Interviewer: The target is a cyclodeaminase/cyclohydrolase family protein from Lachnospiraceae.

Target sequence: MKERYSMKQFLENLSSKEPVPGGGGASALIGAISCALCSMVANLTTGKKKYAQYQNRIDELLPILEQLRTDLLLDIQKDADAFYPLSQAYSLDKNTPDYDKIMEEALLTASNAPMKIVEDVSRLIPILEELEQIGSRLAVSDVAVAAAACSAALKGAVMNIYINTKSMKNRETAETMNKRAKELSKDGVKRCDKVYEKICAGMM

Starting binder: SAAVKLLLNPIQYFQMRIEAYRADIREVKAELARVEAEAKAKGATKELKRQIRSLKFEIRALQEAVQDVQGYIVRTRKLLAGQ

How does this minibinder sit?

Designer: Its two helices lie against a largely helical face of the target. The first reaches the target's Gln77, Asp81, Tyr84 and Pro85, while the second runs from Pro63 past Lys78 to Glu105. All structures and outcomes here are computed, and no binder has been made or tested.

Interviewer: What about glutamine in place of the binder's Glu27, with serine in place of Ala61?

Designer: Glu27 forms a salt bridge with target Arg4, and Ala61 grazes target Asp71, Leu74 and Lys78. Predicted binding is about the same, so the start remains the running best. Ser61 hydrogen-bonds to target Asp71, perhaps offsetting the lost bridge.

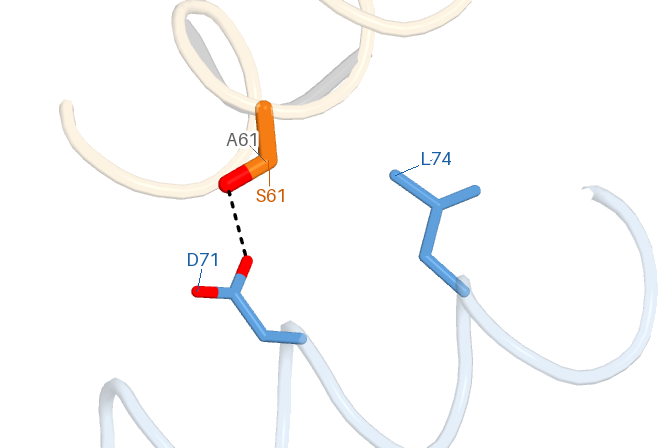
Serine (orange) in place of Ala61 (gray), with target Asp71 and Leu74 (blue). These views use one predicted model apiece and draw its polar contacts as dashes; some don't hold up in repeat predictions, and the text doesn't count them.

Interviewer: Alanine in place of Leu62, and lysine in place of Arg75?

Designer: Leu62 rests on target Leu74, and Arg75 pairs with target Glu105. The variant is predicted to be harmless but is not kept. Ala62 only brushes that leucine, while lysine, still positive, preserves the bridge.

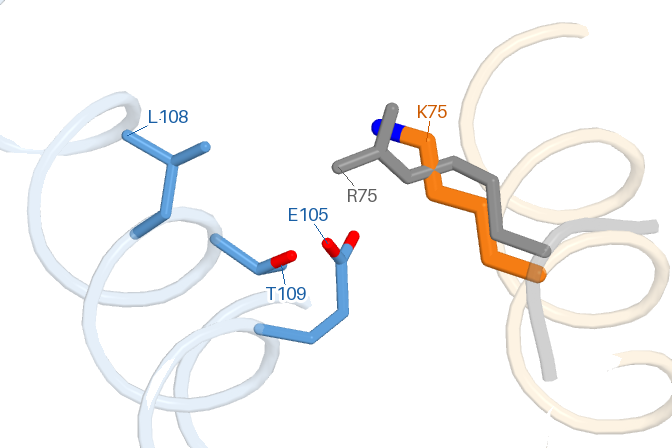
Lysine in place of Arg75, with target Glu105, Leu108 and Thr109.

Interviewer: And lysine in place of both Met16 and Arg75?

Designer: Met16 has no lasting target contact, and Arg75 has its bridge. This variant is more likely to bind, by the model, and becomes the running best. Lys75 keeps the bridge, Lys16 stays off the target, and binder Asn9 and Pro10 settle against target Gln88. The substituted residues' contacts don't explain the gain.

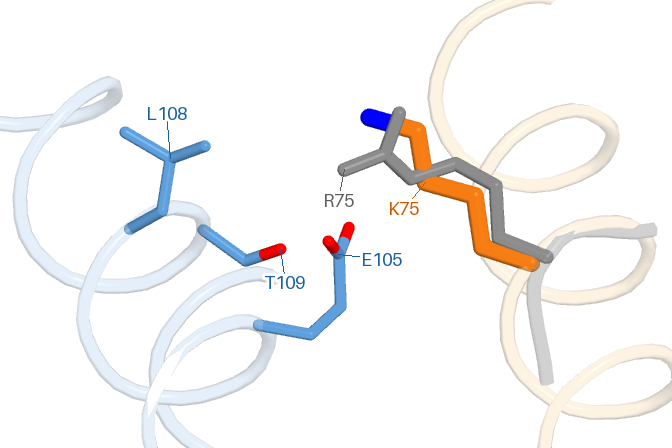
Lysine in place of Arg75, beside target Glu105, Leu108 and Thr109.

Interviewer: Isoleucine in place of Ala3, with leucine in place of Phe57?

Designer: Ala3 skims target Leu92 and Thr96, while Phe57 now covers target Pro63, Glu66 and Gln67. Predicted binding is much weaker. Ile3 meets target Thr96 and Pro97, but Leu57 retains only Gln67. Losing the broad ring may matter, though either substitution could be responsible.

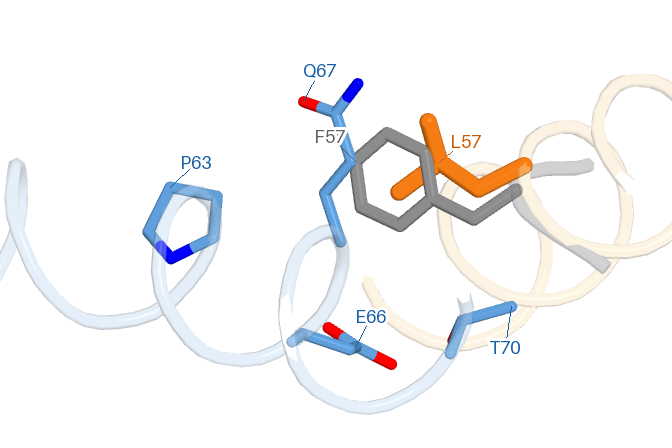
Leucine in place of Phe57, with target Pro63, Glu66, Gln67 and Thr70.

Interviewer: What of aspartate in place of Arg17 and glutamine in place of Phe57?

Designer: Besides Phe57's packing, this involves Arg17, which lies against target Gln77 and bridges to Asp81, near the like-charged Arg4. The pair is predicted to be very harmful, and no reliable complex emerges. Aspartate would plausibly repel target Asp81, but the ring is gone too.

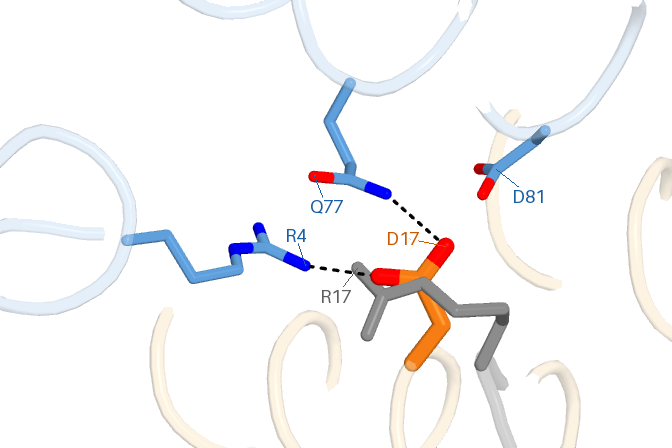
Aspartate in place of Arg17, with target Arg4, Gln77 and Asp81.

Interviewer: Glutamine in place of Tyr21, and leucine in place of Ala61?

Designer: Tyr21 leans on target Gln77 and Asp81, hydrogen-bonding to the latter, while Ala61 makes only glancing contact. Predicted binding hardly moves, and the running best stands. Gln21 scarcely reaches the target, but Leu61 nestles against its Thr70, Asp71 and Leu74, possibly compensating.

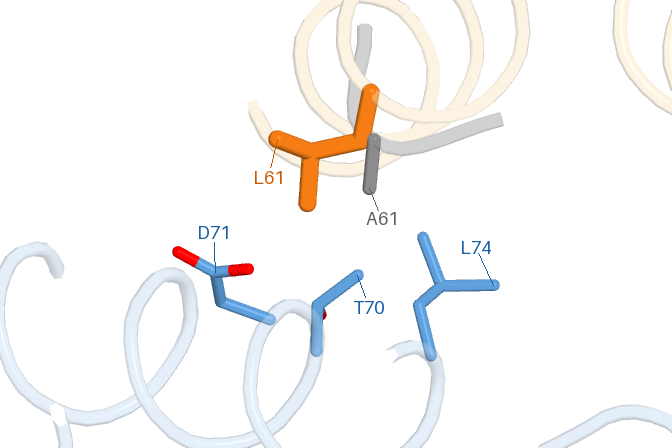
Leucine in place of Ala61, with target Thr70, Asp71 and Leu74.

Interviewer: How about isoleucine in place of Tyr21 and lysine in place of Arg50?

Designer: Tyr21 has those same contacts, and Arg50 touches target Glu66. This variant is far less likely to bind, by the model, which cannot place it with confidence. Isoleucine cannot supply the hydrogen bond, but the glutamine variant also lacks it, so the cause is unclear.

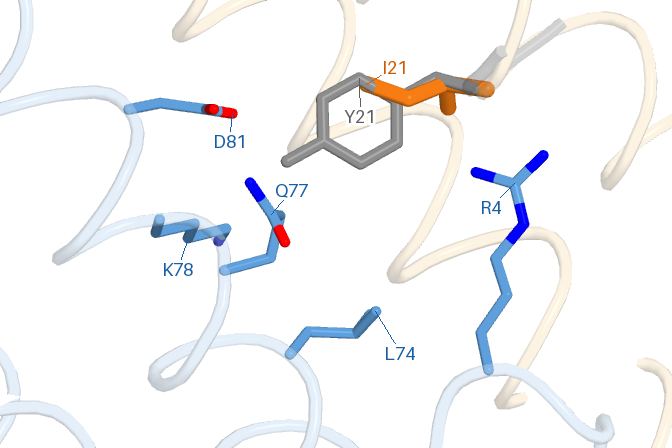
Isoleucine in place of Tyr21, with target Arg4, Leu74, Gln77, Lys78 and Asp81.

Interviewer: Glutamate in place of Tyr13, alone?

Designer: Tyr13 sits against target Tyr84 and hydrogen-bonds to Asp81. The substitution is predicted to be harmful. Glu13 still touches target Tyr84, but probably suffers from having no ring and bringing negative charge near Asp81.

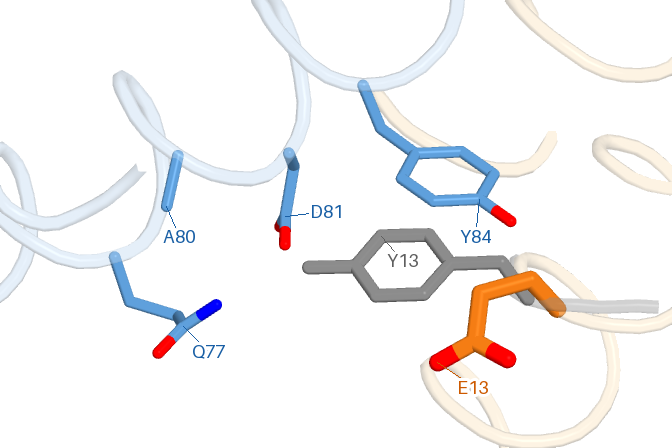
Glutamate in place of Tyr13, with target Gln77, Ala80, Asp81 and Tyr84.

Interviewer: Then lysine in place of Tyr13, with glycine in place of Glu64?

Designer: Alongside Tyr13's contacts, Glu64 pairs with target Lys78. Predicted binding is weaker. Lys13 touches target Tyr84, Gly64 loses its partner, and binder Arg17 loses its bridge. Both charges fare poorly at position 13, suggesting the ring matters, though glycine may also loosen the helix.

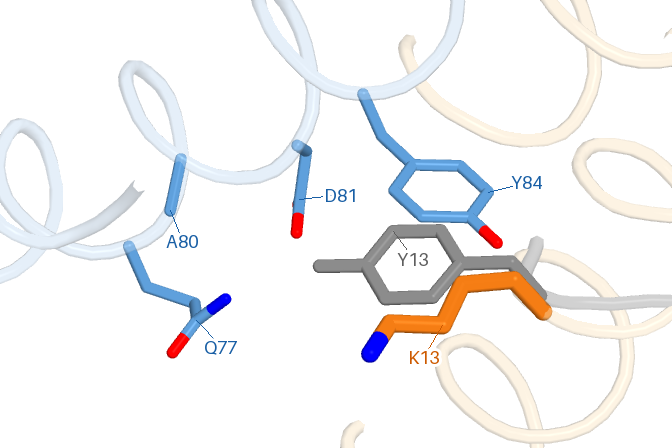
Lysine in place of Tyr13, with target Gln77, Ala80, Asp81 and Tyr84.

Interviewer: Glutamate in place of Arg17, plus glycine in place of Ala61?

Designer: Arg17 bridges to target Asp81, and Ala61 lightly touches the same target helix. Predicted binding is far weaker, with no dependable arrangement. Charge repulsion is a likely cause, and glycine's flexibility may add to it.

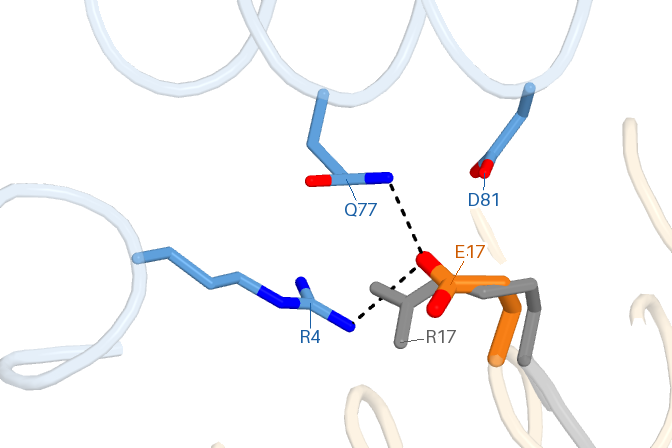
Glutamate in place of Arg17, with target Arg4, Gln77 and Asp81.

Interviewer: And histidine in place of Arg17, with isoleucine in place of Asp24?

Designer: Arg17 and Asp24 pair with target Asp81 and Arg4, respectively. The variant is much less likely to bind, by the model, and its position is uncertain. Histidine is shorter and mostly neutral, so a long, positive side chain may be needed, although Arg17 never changes alone.

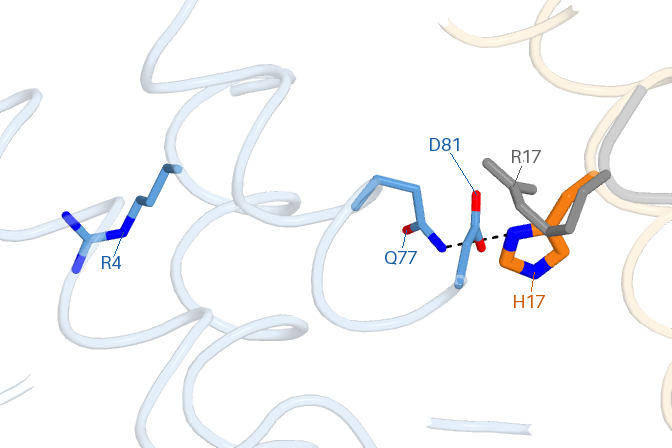
Histidine in place of Arg17, with target Arg4, Gln77 and Asp81.

Interviewer: Serine in place of Ala3, and alanine in place of Arg53?

Designer: Ala3 makes faint contact, whereas Arg53 lies on target Pro63 and bridges to Glu66. Together they are predicted to be harmful. Ser3 hydrogen-bonds to target Thr96, but Ala53 merely grazes Gln67. Losing arginine's reach may outweigh the new bond.

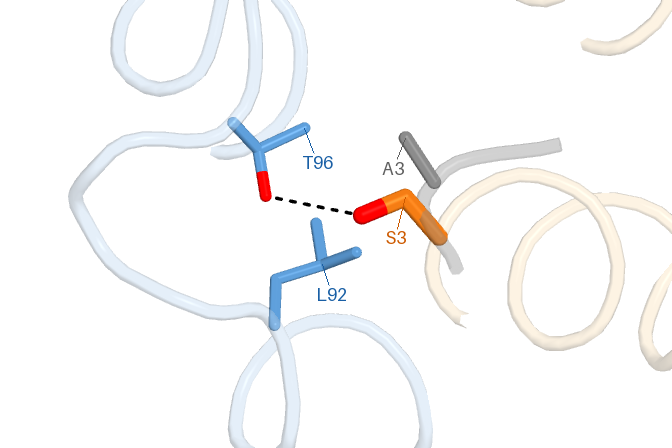
Serine in place of Ala3, with target Leu92 and Thr96.

Interviewer: What does leucine in place of Ala65 do?

Designer: Ala65 tucks against target Lys78. Predicted binding weakens, although Leu65 touches target Leu74 and Gln77 as well. Binder Tyr13 loses its hydrogen bond and Arg17 slips off target Gln77, suggesting the bulk disturbs its neighbours.

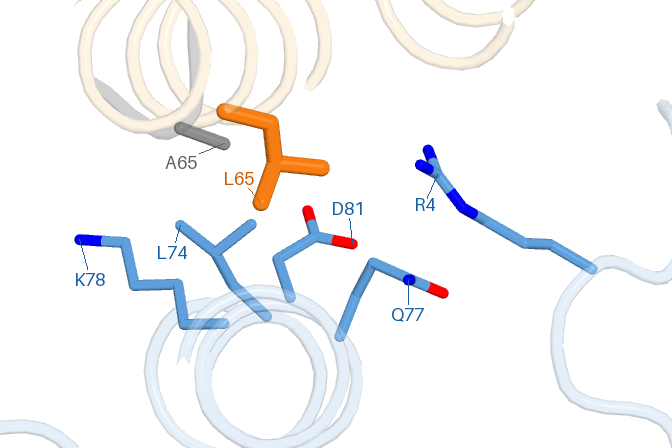
Leucine in place of Ala65, with target Arg4, Leu74, Gln77, Lys78 and Asp81.

Interviewer: Tyrosine in place of Phe57?

Designer: Phe57 spans target Pro63, Glu66 and Gln67. Predicted binding is stronger, making this the running best. Tyr57 lies along target Gln67, Thr70 and Asp71, hydrogen-bonding to that aspartate. It seems to suit this polar patch by keeping the ring and adding a hydroxyl.

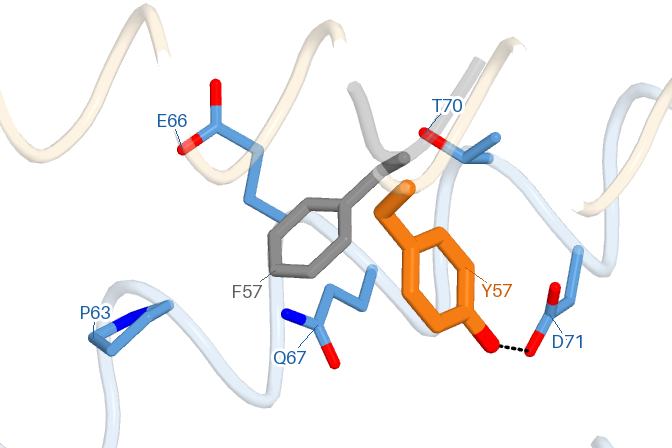
Tyrosine in place of Phe57, with target Pro63, Glu66, Gln67, Thr70 and Asp71.

Interviewer: Isoleucine in place of Pro10, with phenylalanine in place of Tyr13?

Designer: Pro10 contacts target Tyr84, Pro85 and Gln88. Tyr13 also meets Tyr84, and now hydrogen-bonds to target Gln77 and Asp81. The pair is predicted to be helpful and becomes the running best. Ile10 keeps proline's partners, and Phe13 stays on target Tyr84 without the hydrogen bonds, so the hydroxyl looks dispensable. Removing proline may steady the helix, but neither substitution can be credited alone.

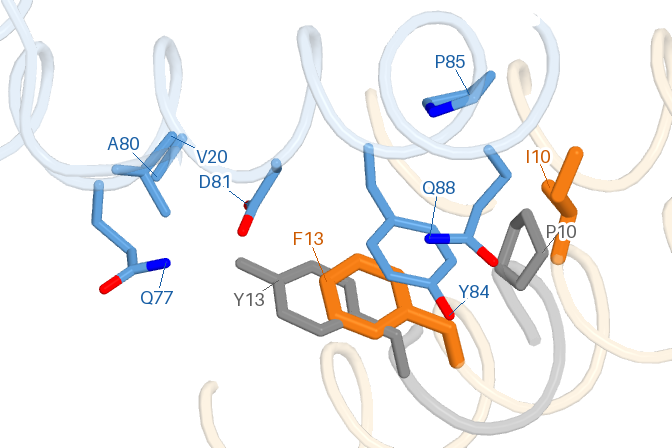
Isoleucine in place of Pro10 and phenylalanine in place of Tyr13, with target residues including Asp81, Tyr84, Pro85 and Gln88.

Interviewer: Leucine in place of Ala2, and aspartate in place of Ser54?

Designer: Ala2 brushes target Leu92, and Ser54 touches target Glu66. The variant is about as likely to bind, by the model, and is set aside. Leu2 finds no stable contact. Asp54 stays against that glutamate, where water may soften the repulsion.

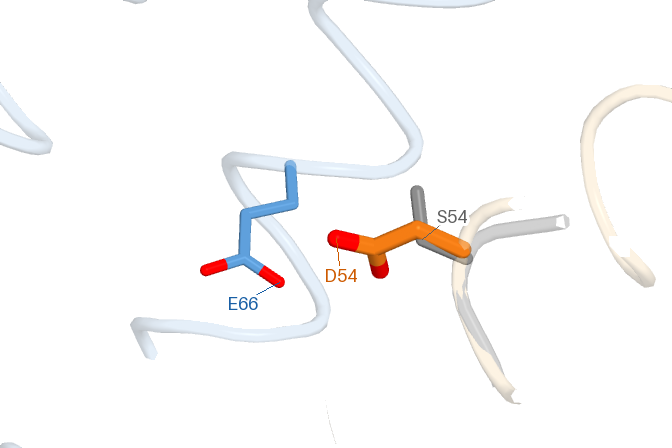
Aspartate in place of Ser54, with target Glu66.

Interviewer: Lysine in place of Leu6?

Designer: Leu6 rests against target Gln88 and Leu92. The substitution is predicted to be harmless, leaving the running best unchanged. Lys6 keeps both contacts and hydrogen-bonds to target Ser91, its carbon chain probably standing in for leucine.

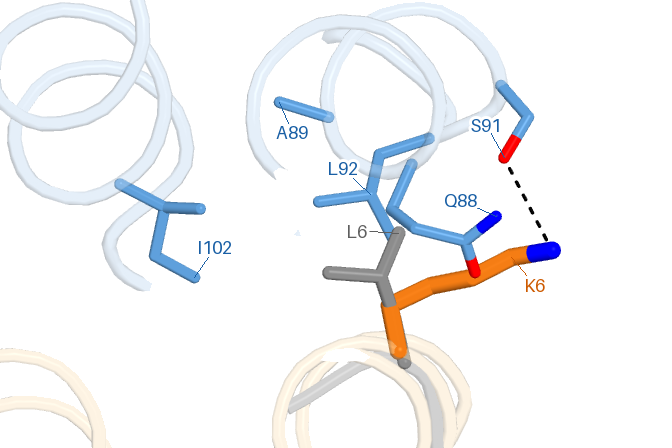
Lysine in place of Leu6, with target Gln88, Ala89, Ser91, Leu92 and Ile102.

Interviewer: Which design is best overall?

Designer: The one carrying Ile10, Phe13, Lys16, Tyr57 and Lys75. Its predicted binding is far stronger than the start's, with a confidently modelled interface.

Final binder: SAAVKLLLNIIQFFQKRIEAYRADIREVKAELARVEAEAKAKGATKELKRQIRSLKYEIRALQEAVQDVQGYIVKTRKLLAGQ

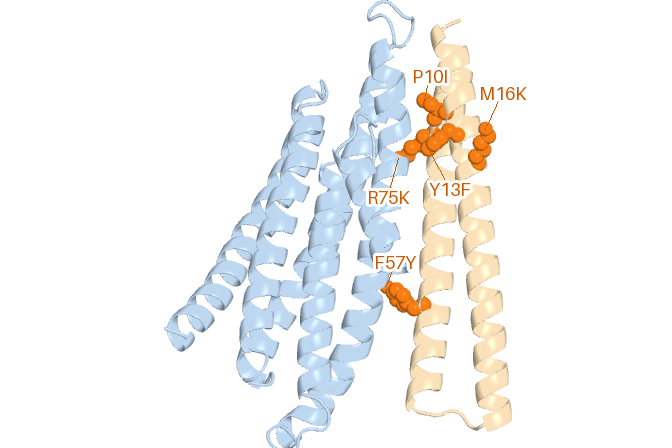
The final complex, with the target pale blue, the binder pale orange and the changed side chains as orange spheres.

Interviewer: What does this target want from a binder?

Designer: The predictions favor nonpolar packing around target Tyr84 and Pro85, supplied by the binder's Ile10, Phe13 and Phe14. They favor arginine at binder position 17, facing target Asp81, and tyrosine at 57, reaching target Asp71. Around these, binder Tyr21 bonds to target Asp81, while Arg50, Asp68 and Lys75 pair with the target's Glu66, Lys78 and Glu105.

They disfavor charge at binder position 13 and leucine's bulk at 65. Replacing Arg17, trimming Arg53 or losing the ring at 57 also looks risky, though that evidence comes from paired substitutions.